# Reading a Nanobody Interface One Mutation at a Time

The target is a helix-turn-helix domain-containing protein from *Kordiimonas* sp.

Target sequence: MDNLKRTIGQRVKLLRSARHLSQEQLAEEIGRGISSISKLERGIMMPGIDTLVLLAGALNCSLDDFVRPLEDTAMKAKGRGERAHLDQEAWAVLANLDNVELKAVISTARAISDLHKSRS

Starting nanobody, numbered sequentially from its first residue: QVQLQESGGGLVQPGGSLRLSCAASGSLSRFAFMGWYRQDPGKGRELVALIFGRGGLNYAGSVKGRFTISRDNAKNTVYLEMSSLKPEDTAVYYCNARPRSGGDGGPDFWGQGTQVTVSS

The two are predicted to dock like this:
Amino acid sequence: MDNLKRTIGQRVKLLRSARHLSQEQLAEEIGRGISSISKLERGIMMPGIDTLVLLAGALNCSLDDFVRPLEDTAMKAKGRGERAHLDQEAWAVLANLDNVELKAVISTARAISDLHKSRS
Amino acid sequence: QVQLQESGGGLVQPGGSLRLSCAASGSLSRFAFMGWYRQDPGKGRELVALIFGRGGLNYAGSVKGRFTISRDNAKNTVYLEMSSLKPEDTAVYYCNARPRSGGDGGPDFWGQGTQVTVSS
């Protein structure tokens, strides 16, 4: 249970930060007090299902996105933590994009990939 | 002292469409989110859809792909476009708004409801 609270808190913080929202702005977006967001993100309070539903709407994600485990410390120790962090950050940012914006991102990523392949 | 006035309900055949409107007596920027609930007689209100101030959306699973919530800030109005209506969509639909409140959230505002009946 402590791991679940921590996972939810870290996920909310990651998703909030990806949208460049302060804790106060997120609290205002769901009509809650800033103390509730702070406690939730620090993993010291388990949010109710109603709060998670509001957070999912405000952050444009699914309830599943809040319980997915973050990569563990062993990957950070092996130097893979940076890539795992970037993957999760990319996921959070892309989840916030509309279809037009996402197509632009895909086009950019494909161009970079093609440039990589053309190097000897 | 916010007033919410629903309109656009009525009788429609299965497979038909309706557009519900909820006009607020003031700026929509004062709300954290707005949306729609529905209720059968003798039952509790069921969430249908929410739209958040920064554009996030939340839909009940039973209406995803068939209903679309939107807003027009210039008209202080939130809309629910309902398509592929089924007899089980028959209910009183209530507009809901949660105030932005810097600490306690305050009580939600509710409209008086508009009847939607889907019957052959």

Every structure and every binding outcome described here is computed; nothing has been measured in a laboratory.

## Facing E29, I30 and L54

Do the mutations A to M at position 32 in CDR1 and G to S at position 103 in CDR3 improve, impair or maintain binding? They likely impair it, and by a wide margin, so the starting design stays the baseline. There, the binder's A32 sits against the target's E29 and I30, while G103 makes only slight contact with G33. With both mutations, the model can no longer place the binder confidently. M is much larger than A, so crowding at position 32 may be part of the reason.

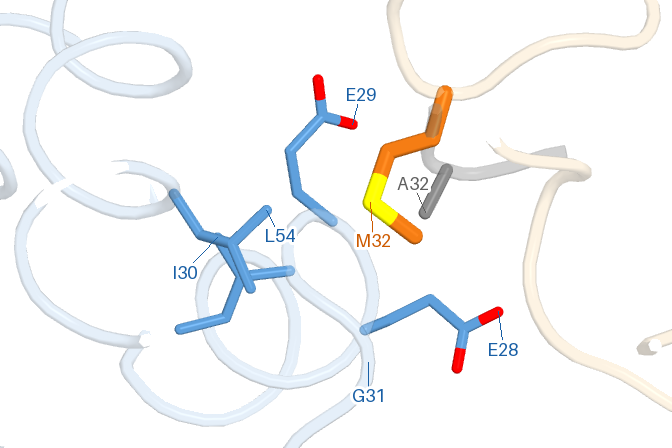
A to M at position 32, with the old side chain in gray, the new one in orange and target residues E28, E29, I30, G31 and L54 in blue. Only one of the repeated predictions is pictured each time, with dashes for its possible hydrogen bonds; the discussion ignores those that don't recur across predictions.

Now take three mutations at once: F to N at position 52 and N to D at position 58, both in CDR2, plus G to N at position 103. Does this candidate weaken or strengthen the association with the target? It is predicted to weaken it greatly, and the baseline does not change. F52 covers E29, L54, G57 and A58 on the target, and the side chain of N58 hydrogen-bonds to the backbone of V53. The mutant complex has no trustworthy predicted arrangement. N is small and polar, so it probably cannot replace the broad, greasy contact of F, though the trio was only tried together.

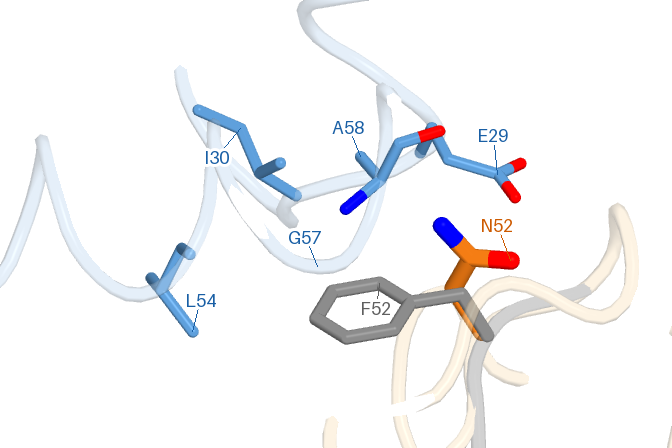
F to N at position 52, laid onto the earlier design's pose, near target residues E29, I30, L54, G57 and A58.

True or false: with F to L at position 33 in CDR1, G to D at position 56 in CDR2 and R to Y at position 100 in CDR3, the binder no longer binds the target as well as the baseline? True; it is predicted to bind far less well, and the baseline is kept. F33 lies against I30 and L54, G56 grazes G57, and R100 forms a salt bridge with the target's E29. None of these contacts can be confirmed in the mutant, whose pose is uncertain. Y has no positive charge to offer E29, which may contribute to the loss.

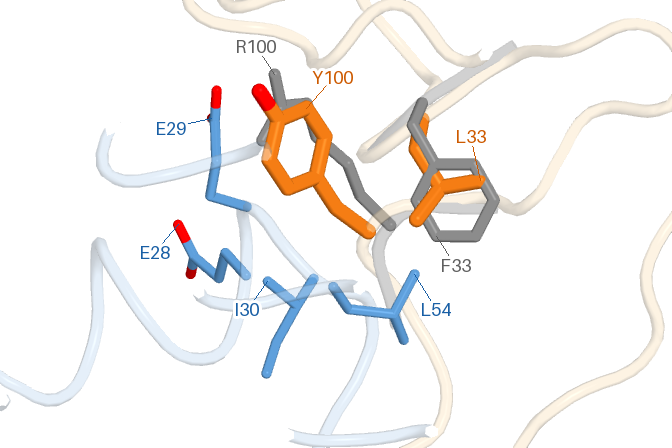
R to Y at position 100 and F to L at position 33, laid onto the earlier design's pose, near target residues E28, E29, I30 and L54.

What about F to S at position 33 with G to W at position 105 in CDR3: is binding improved, impaired or maintained? It is likely impaired, again severely, and the candidate is set aside. F33 packs against I30 and L54, while G105 only brushes G31. The model finds no reliable placement for the pair. S is small and polar, a poor substitute for an aromatic ring beside I30 and L54, but W at position 105 could also be responsible.

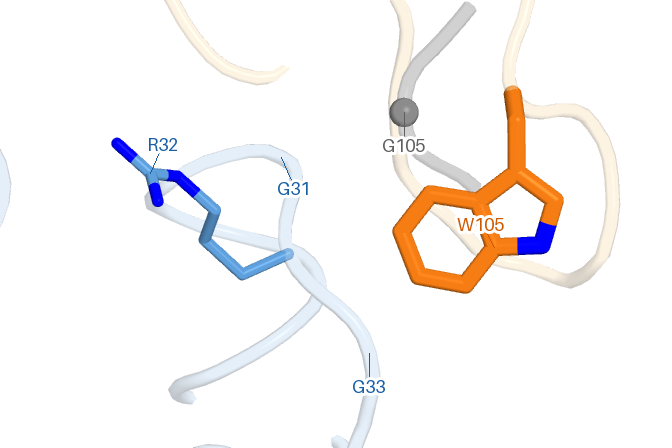
G to W at position 105, laid onto the earlier design's pose, near target residues G31, R32 and G33.

## CDR2 Across from E29 and G57

Does a candidate with G to K at position 53, R to Y at position 54 and N to L at position 58, all in CDR2, weaken or strengthen the association? The prediction is that it weakens it, clearly though less drastically than the candidates above, and the baseline stands. In that baseline, G53 and R54 each make a backbone hydrogen bond to E29. R54 also packs on L21 and E29 and forms a salt bridge with E29, while N58 bonds to the backbone of V53. No confident pose replaces this network. Losing the positive charge at position 54 is a plausible cause, but the three changes cannot be separated.

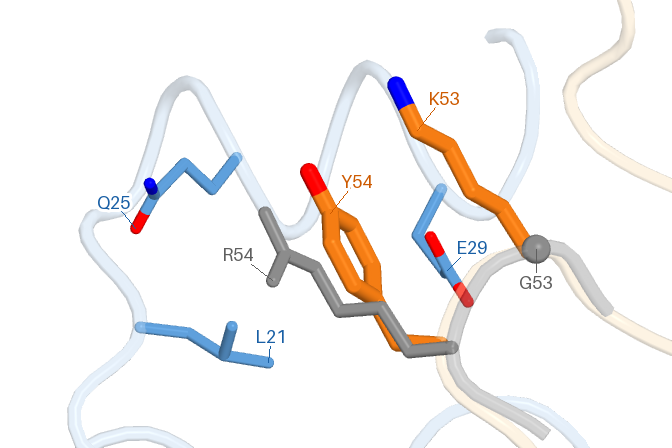
R to Y at position 54 and G to K at position 53, laid onto the earlier design's pose, near target residues L21, Q25 and E29.

True or false: with G to P at position 56 and L to R at position 57, the binder no longer binds as well as the baseline? True; a much poorer binder is expected, and neither mutation is carried forward. Both original residues touch the target's G57 only lightly, and the mutant cannot be positioned with confidence. Such slight contacts do not explain so large a drop.

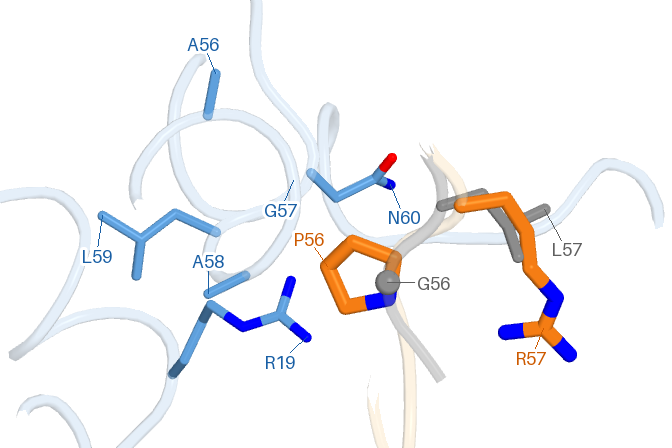
G to P at position 56 and L to R at position 57, laid onto the earlier design's pose, near target residues R19, A56, G57, A58, L59 and N60.

Consider G to D at position 53 with G to I at position 105. Does the pair improve, impair or maintain binding? It likely impairs it strongly, leaving the baseline as it was. G53 gives a backbone hydrogen bond to E29, and G105 has a marginal contact with G31. The new complex is not confidently modelled. D brings a negative charge close to the negative E29, so repulsion may play a part, alongside any effect of I at position 105.

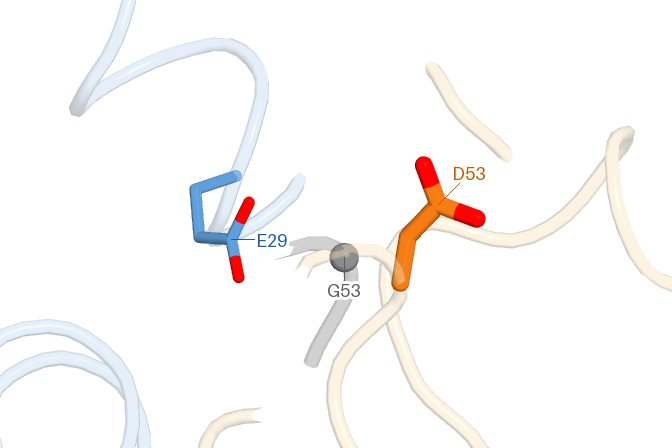
G to D at position 53, near target residue E29.

If the charge at position 53 is reversed, with G to R there, G to L at position 56 and G to N at position 103, is the association weaker or stronger? Weaker by far, according to the prediction, and the baseline remains. The backbone bond from G53 to E29 and the faint touches of G56 on G57 and G103 on G33 all give way to an uncertain pose. R should attract E29, so charge alone does not account for this result, and the contacts do not show which mutation matters most.

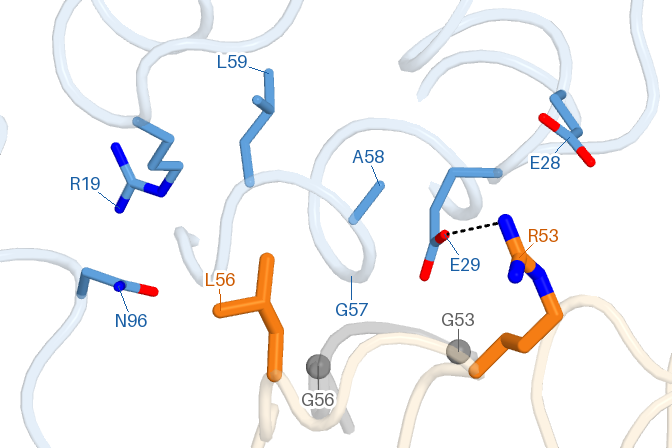
G to L at position 56 and G to R at position 53, near target residues R19, E28, E29, G57, A58, L59 and N96.

True or false: with the single mutation G to T at position 56, the binder no longer binds as well as the baseline? True; it is predicted to bind far less well, and G56 is retained. Because nothing else changes, the loss belongs to T itself. Yet G56 only skims the target's G57, and the mutant has no dependable pose to inspect, so the contacts leave the cause open.

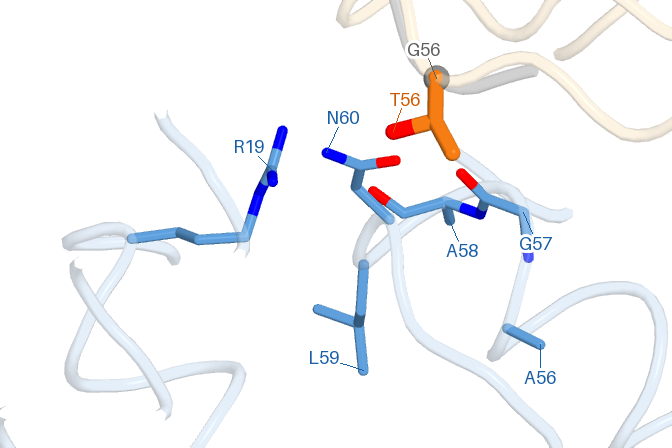
G to T at position 56, laid onto the earlier design's pose, near target residues R19, A56, G57, A58, L59 and N60.

## CDR1 Beside CDR2

Does A to L at position 32, made alone, improve, impair or maintain binding? It likely impairs it, with a large predicted loss, so A32 stays. The small A rests against E29 and I30, and with L the model loses its confident placement. This time no second mutation shares the blame. The extra bulk of L may not fit here, an explanation that would also suit M at the same position.

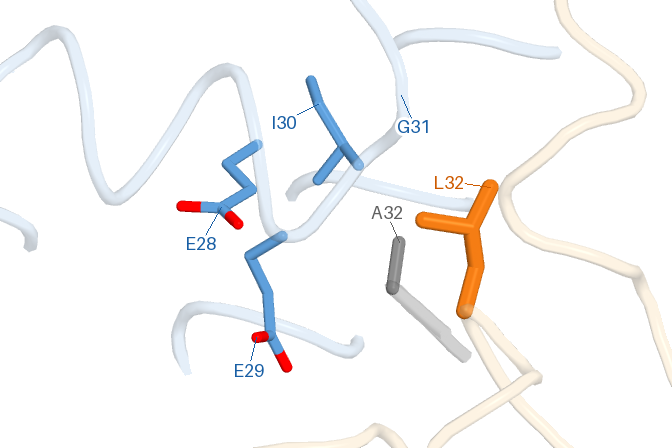
A to L at position 32, near target residues E28, E29, I30 and G31.

Next come G to P at position 56, L to F at position 57 and G to A at position 103. Does this candidate weaken or strengthen the association? It is predicted to weaken it sharply, and the baseline is unchanged. G56 and L57 touch G57 lightly and G103 touches G33 lightly; after mutation, no arrangement is modelled reliably. The contacts offer no clear reason, and P at position 56 has so far appeared only alongside a change at position 57.

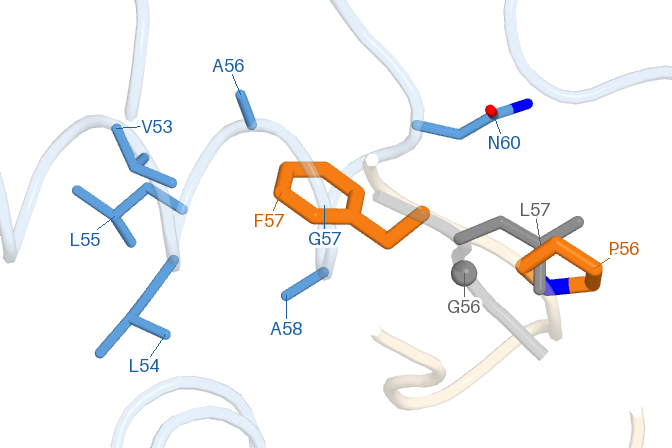
L to F at position 57 and G to P at position 56, laid onto the earlier design's pose, near target residues V53, L54, L55, A56, G57, A58 and N60.

True or false: with F to Y at position 33 and N to L at position 58, the binder no longer binds as well as the baseline? False; it is predicted to bind better now, and both mutations enter a new baseline. Y33 keeps the packing on I30 and L54. L58 gives up the side-chain hydrogen bond to the backbone of V53 but packs on V53 instead, and the binder's R98 gains a hydrogen bond to the backbone of G31. Greasy contact between L58 and V53 may help, though the gain belongs to the pair.

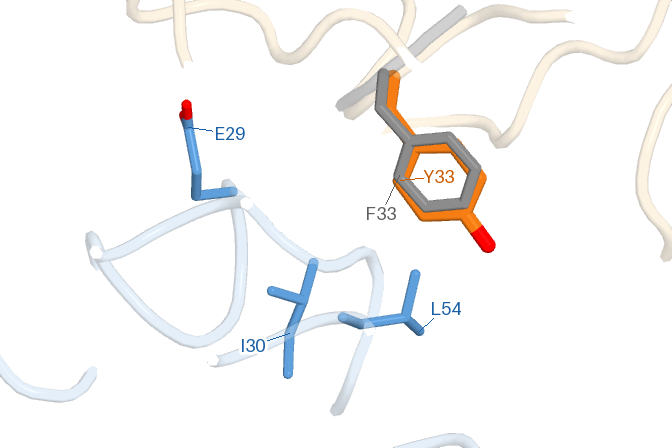
F to Y at position 33, near target residues E29, I30 and L54.

## CDR2 and CDR3

Starting from that new baseline, do R to P at position 54 and S to K at position 101 in CDR3 improve, impair or maintain binding? They likely impair it badly, so both are dropped. R54 packs on L21 and E29, makes a backbone hydrogen bond to E29 and pairs with its charge; S101 barely reaches E28 and R32. The mutant has no confident pose. P cannot supply the positive charge that faces E29, a likely but unisolated factor.

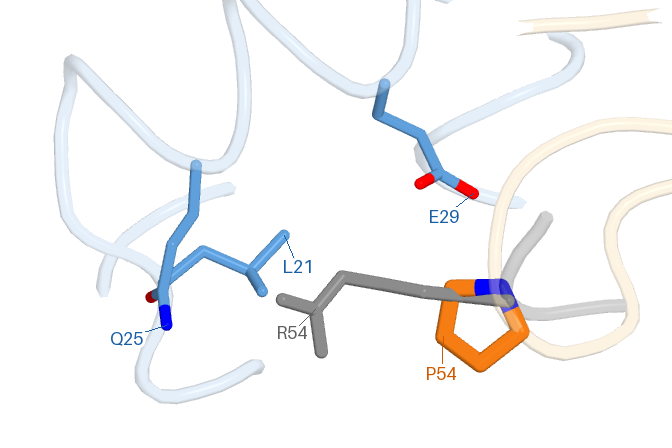
R to P at position 54, laid onto the earlier design's pose, near target residues L21, Q25 and E29.

Does G to N at position 56, on its own, weaken or strengthen the association? It is predicted to strengthen it, a clear gain, and N56 joins the baseline. Where G56 only grazed G57, the side chain of N56 hydrogen-bonds to the backbone of A58. As the sole mutation, N earns the credit, and its polar side chain offers a reasonable explanation. Polarity cannot be the whole story, since T is polar too.

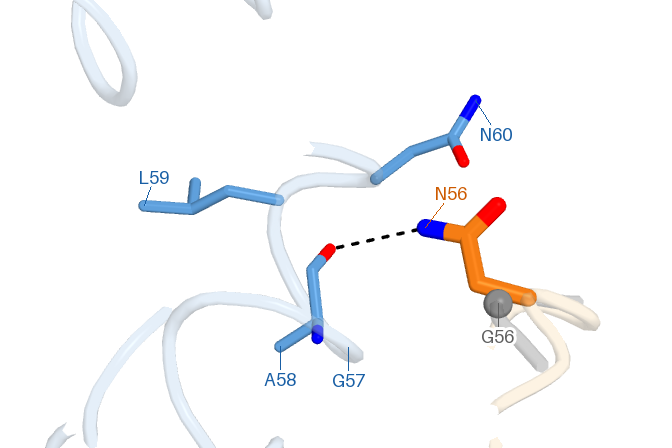
G to N at position 56, near target residues G57, A58, L59 and N60.

True or false: with G to P at position 53, R to K at position 100 and G to D at position 103, the binder no longer binds as well as the baseline? False; the prediction again favors the mutant, which becomes the baseline. P53 packs on E29 in place of G53's backbone hydrogen bond. R100, by now only lightly touching E28 and E29, becomes a K with no steady target contact, and position 103 has none before or after. The packing of P53 may contribute, but the trio shares the gain.

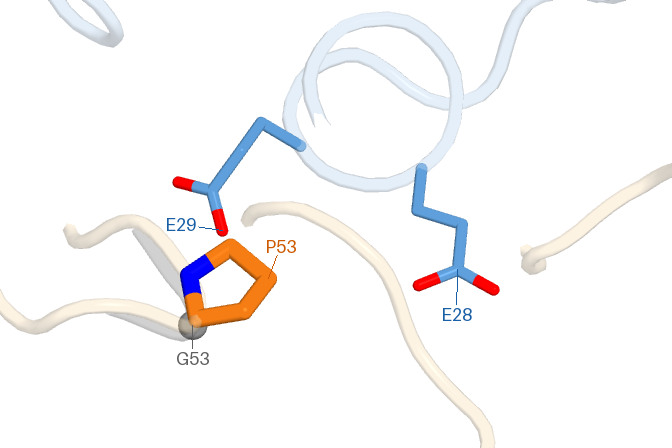
G to P at position 53, near target residues E28 and E29.

Do F to R at position 52 and D to Y at position 104 in CDR3 improve, impair or maintain this baseline's binding? They likely impair it heavily, and the baseline holds. F52 still packs on E29, L54, G57 and A58, while D104 hydrogen-bonds to S36 and to the backbone of G33. Neither set of contacts survives in a confident model. The charged R probably makes a poor replacement for greasy F, but losing D104 could matter as well.

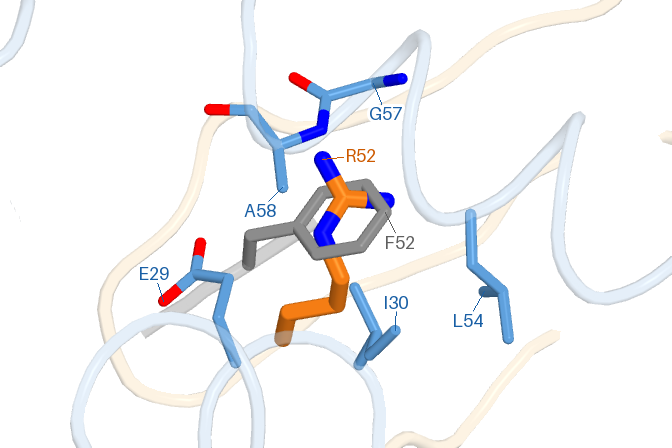
F to R at position 52, near target residues E29, I30, L54, G57 and A58.

Does a candidate with N to I at position 56 and G to Y at position 102 in CDR3 weaken or strengthen the association? It is predicted to weaken it greatly, so N56 and G102 remain. N56 bonds to the backbone of A58, and G102 lightly meets G33 and I34; the mutant's pose is unreliable. The side chain of I cannot form a hydrogen bond, which may explain part of the loss, with Y at position 102 a second suspect.

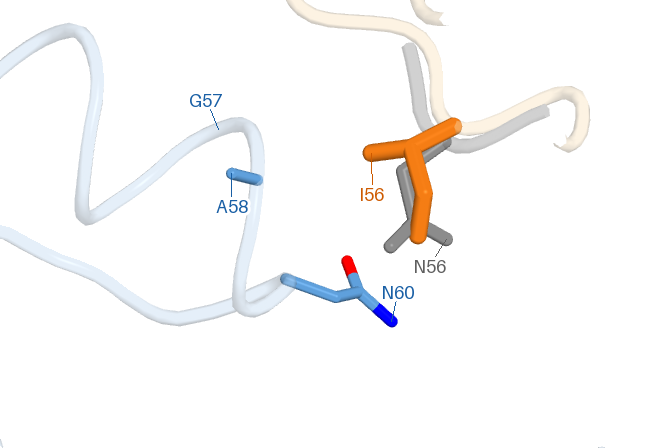
N to I at position 56, laid onto the earlier design's pose, near target residues G57, A58 and N60.

## The Complete Interface

The overall best design carries Y33, P53, N56, L58, K100 and D103, and is predicted to bind far better than the starting nanobody.

Final nanobody sequence: QVQLQESGGGLVQPGGSLRLSCAASGSLSRFAYMGWYRQDPGKGRELVALIFPRGNLLYAGSVKGRFTISRDNAKNTVYLEMSSLKPEDTAVYYCNARPKSGDDGGPDFWGQGTQVTVSS

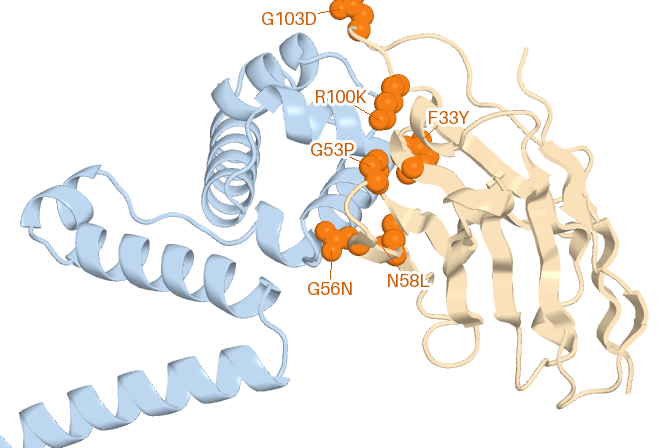
The whole final complex, with the target in pale blue, the binder in pale orange and the side chains that differ from the start shown as orange spheres.

## What This Target Wants from a Binder

The predictions favor a greasy, aromatic core. F52 spans E29, L54, G57 and A58, and both N and R there appear in failing combinations. Position 33 seems to want an aromatic ring against I30 and L54: Y is in the best design, while L and S appear only in losing groups. Position 32 is best kept small, since L fails there alone.

Around that core, polar contacts need a close match. N at position 56 is the best-supported choice because it gains alone, whereas T fails alone. R54 is worth keeping beside L21 and E29; in the final model it retains its packing and backbone hydrogen bond, though not a clear salt bridge. D104 looks valuable for reaching G33 and S36, and R98 for reaching the backbone of G31, although R98 was never varied.

Other lessons are less certain. P53 and L58 belong to improved combinations, but L58 also appears in a failing one. At position 53, D, K and R all occur in losing groups, so charge of either sign looks risky. L57 is safest left alone, as R and F each failed alongside P at position 56. K100 and D103 make no steady contact, so their value remains unresolved.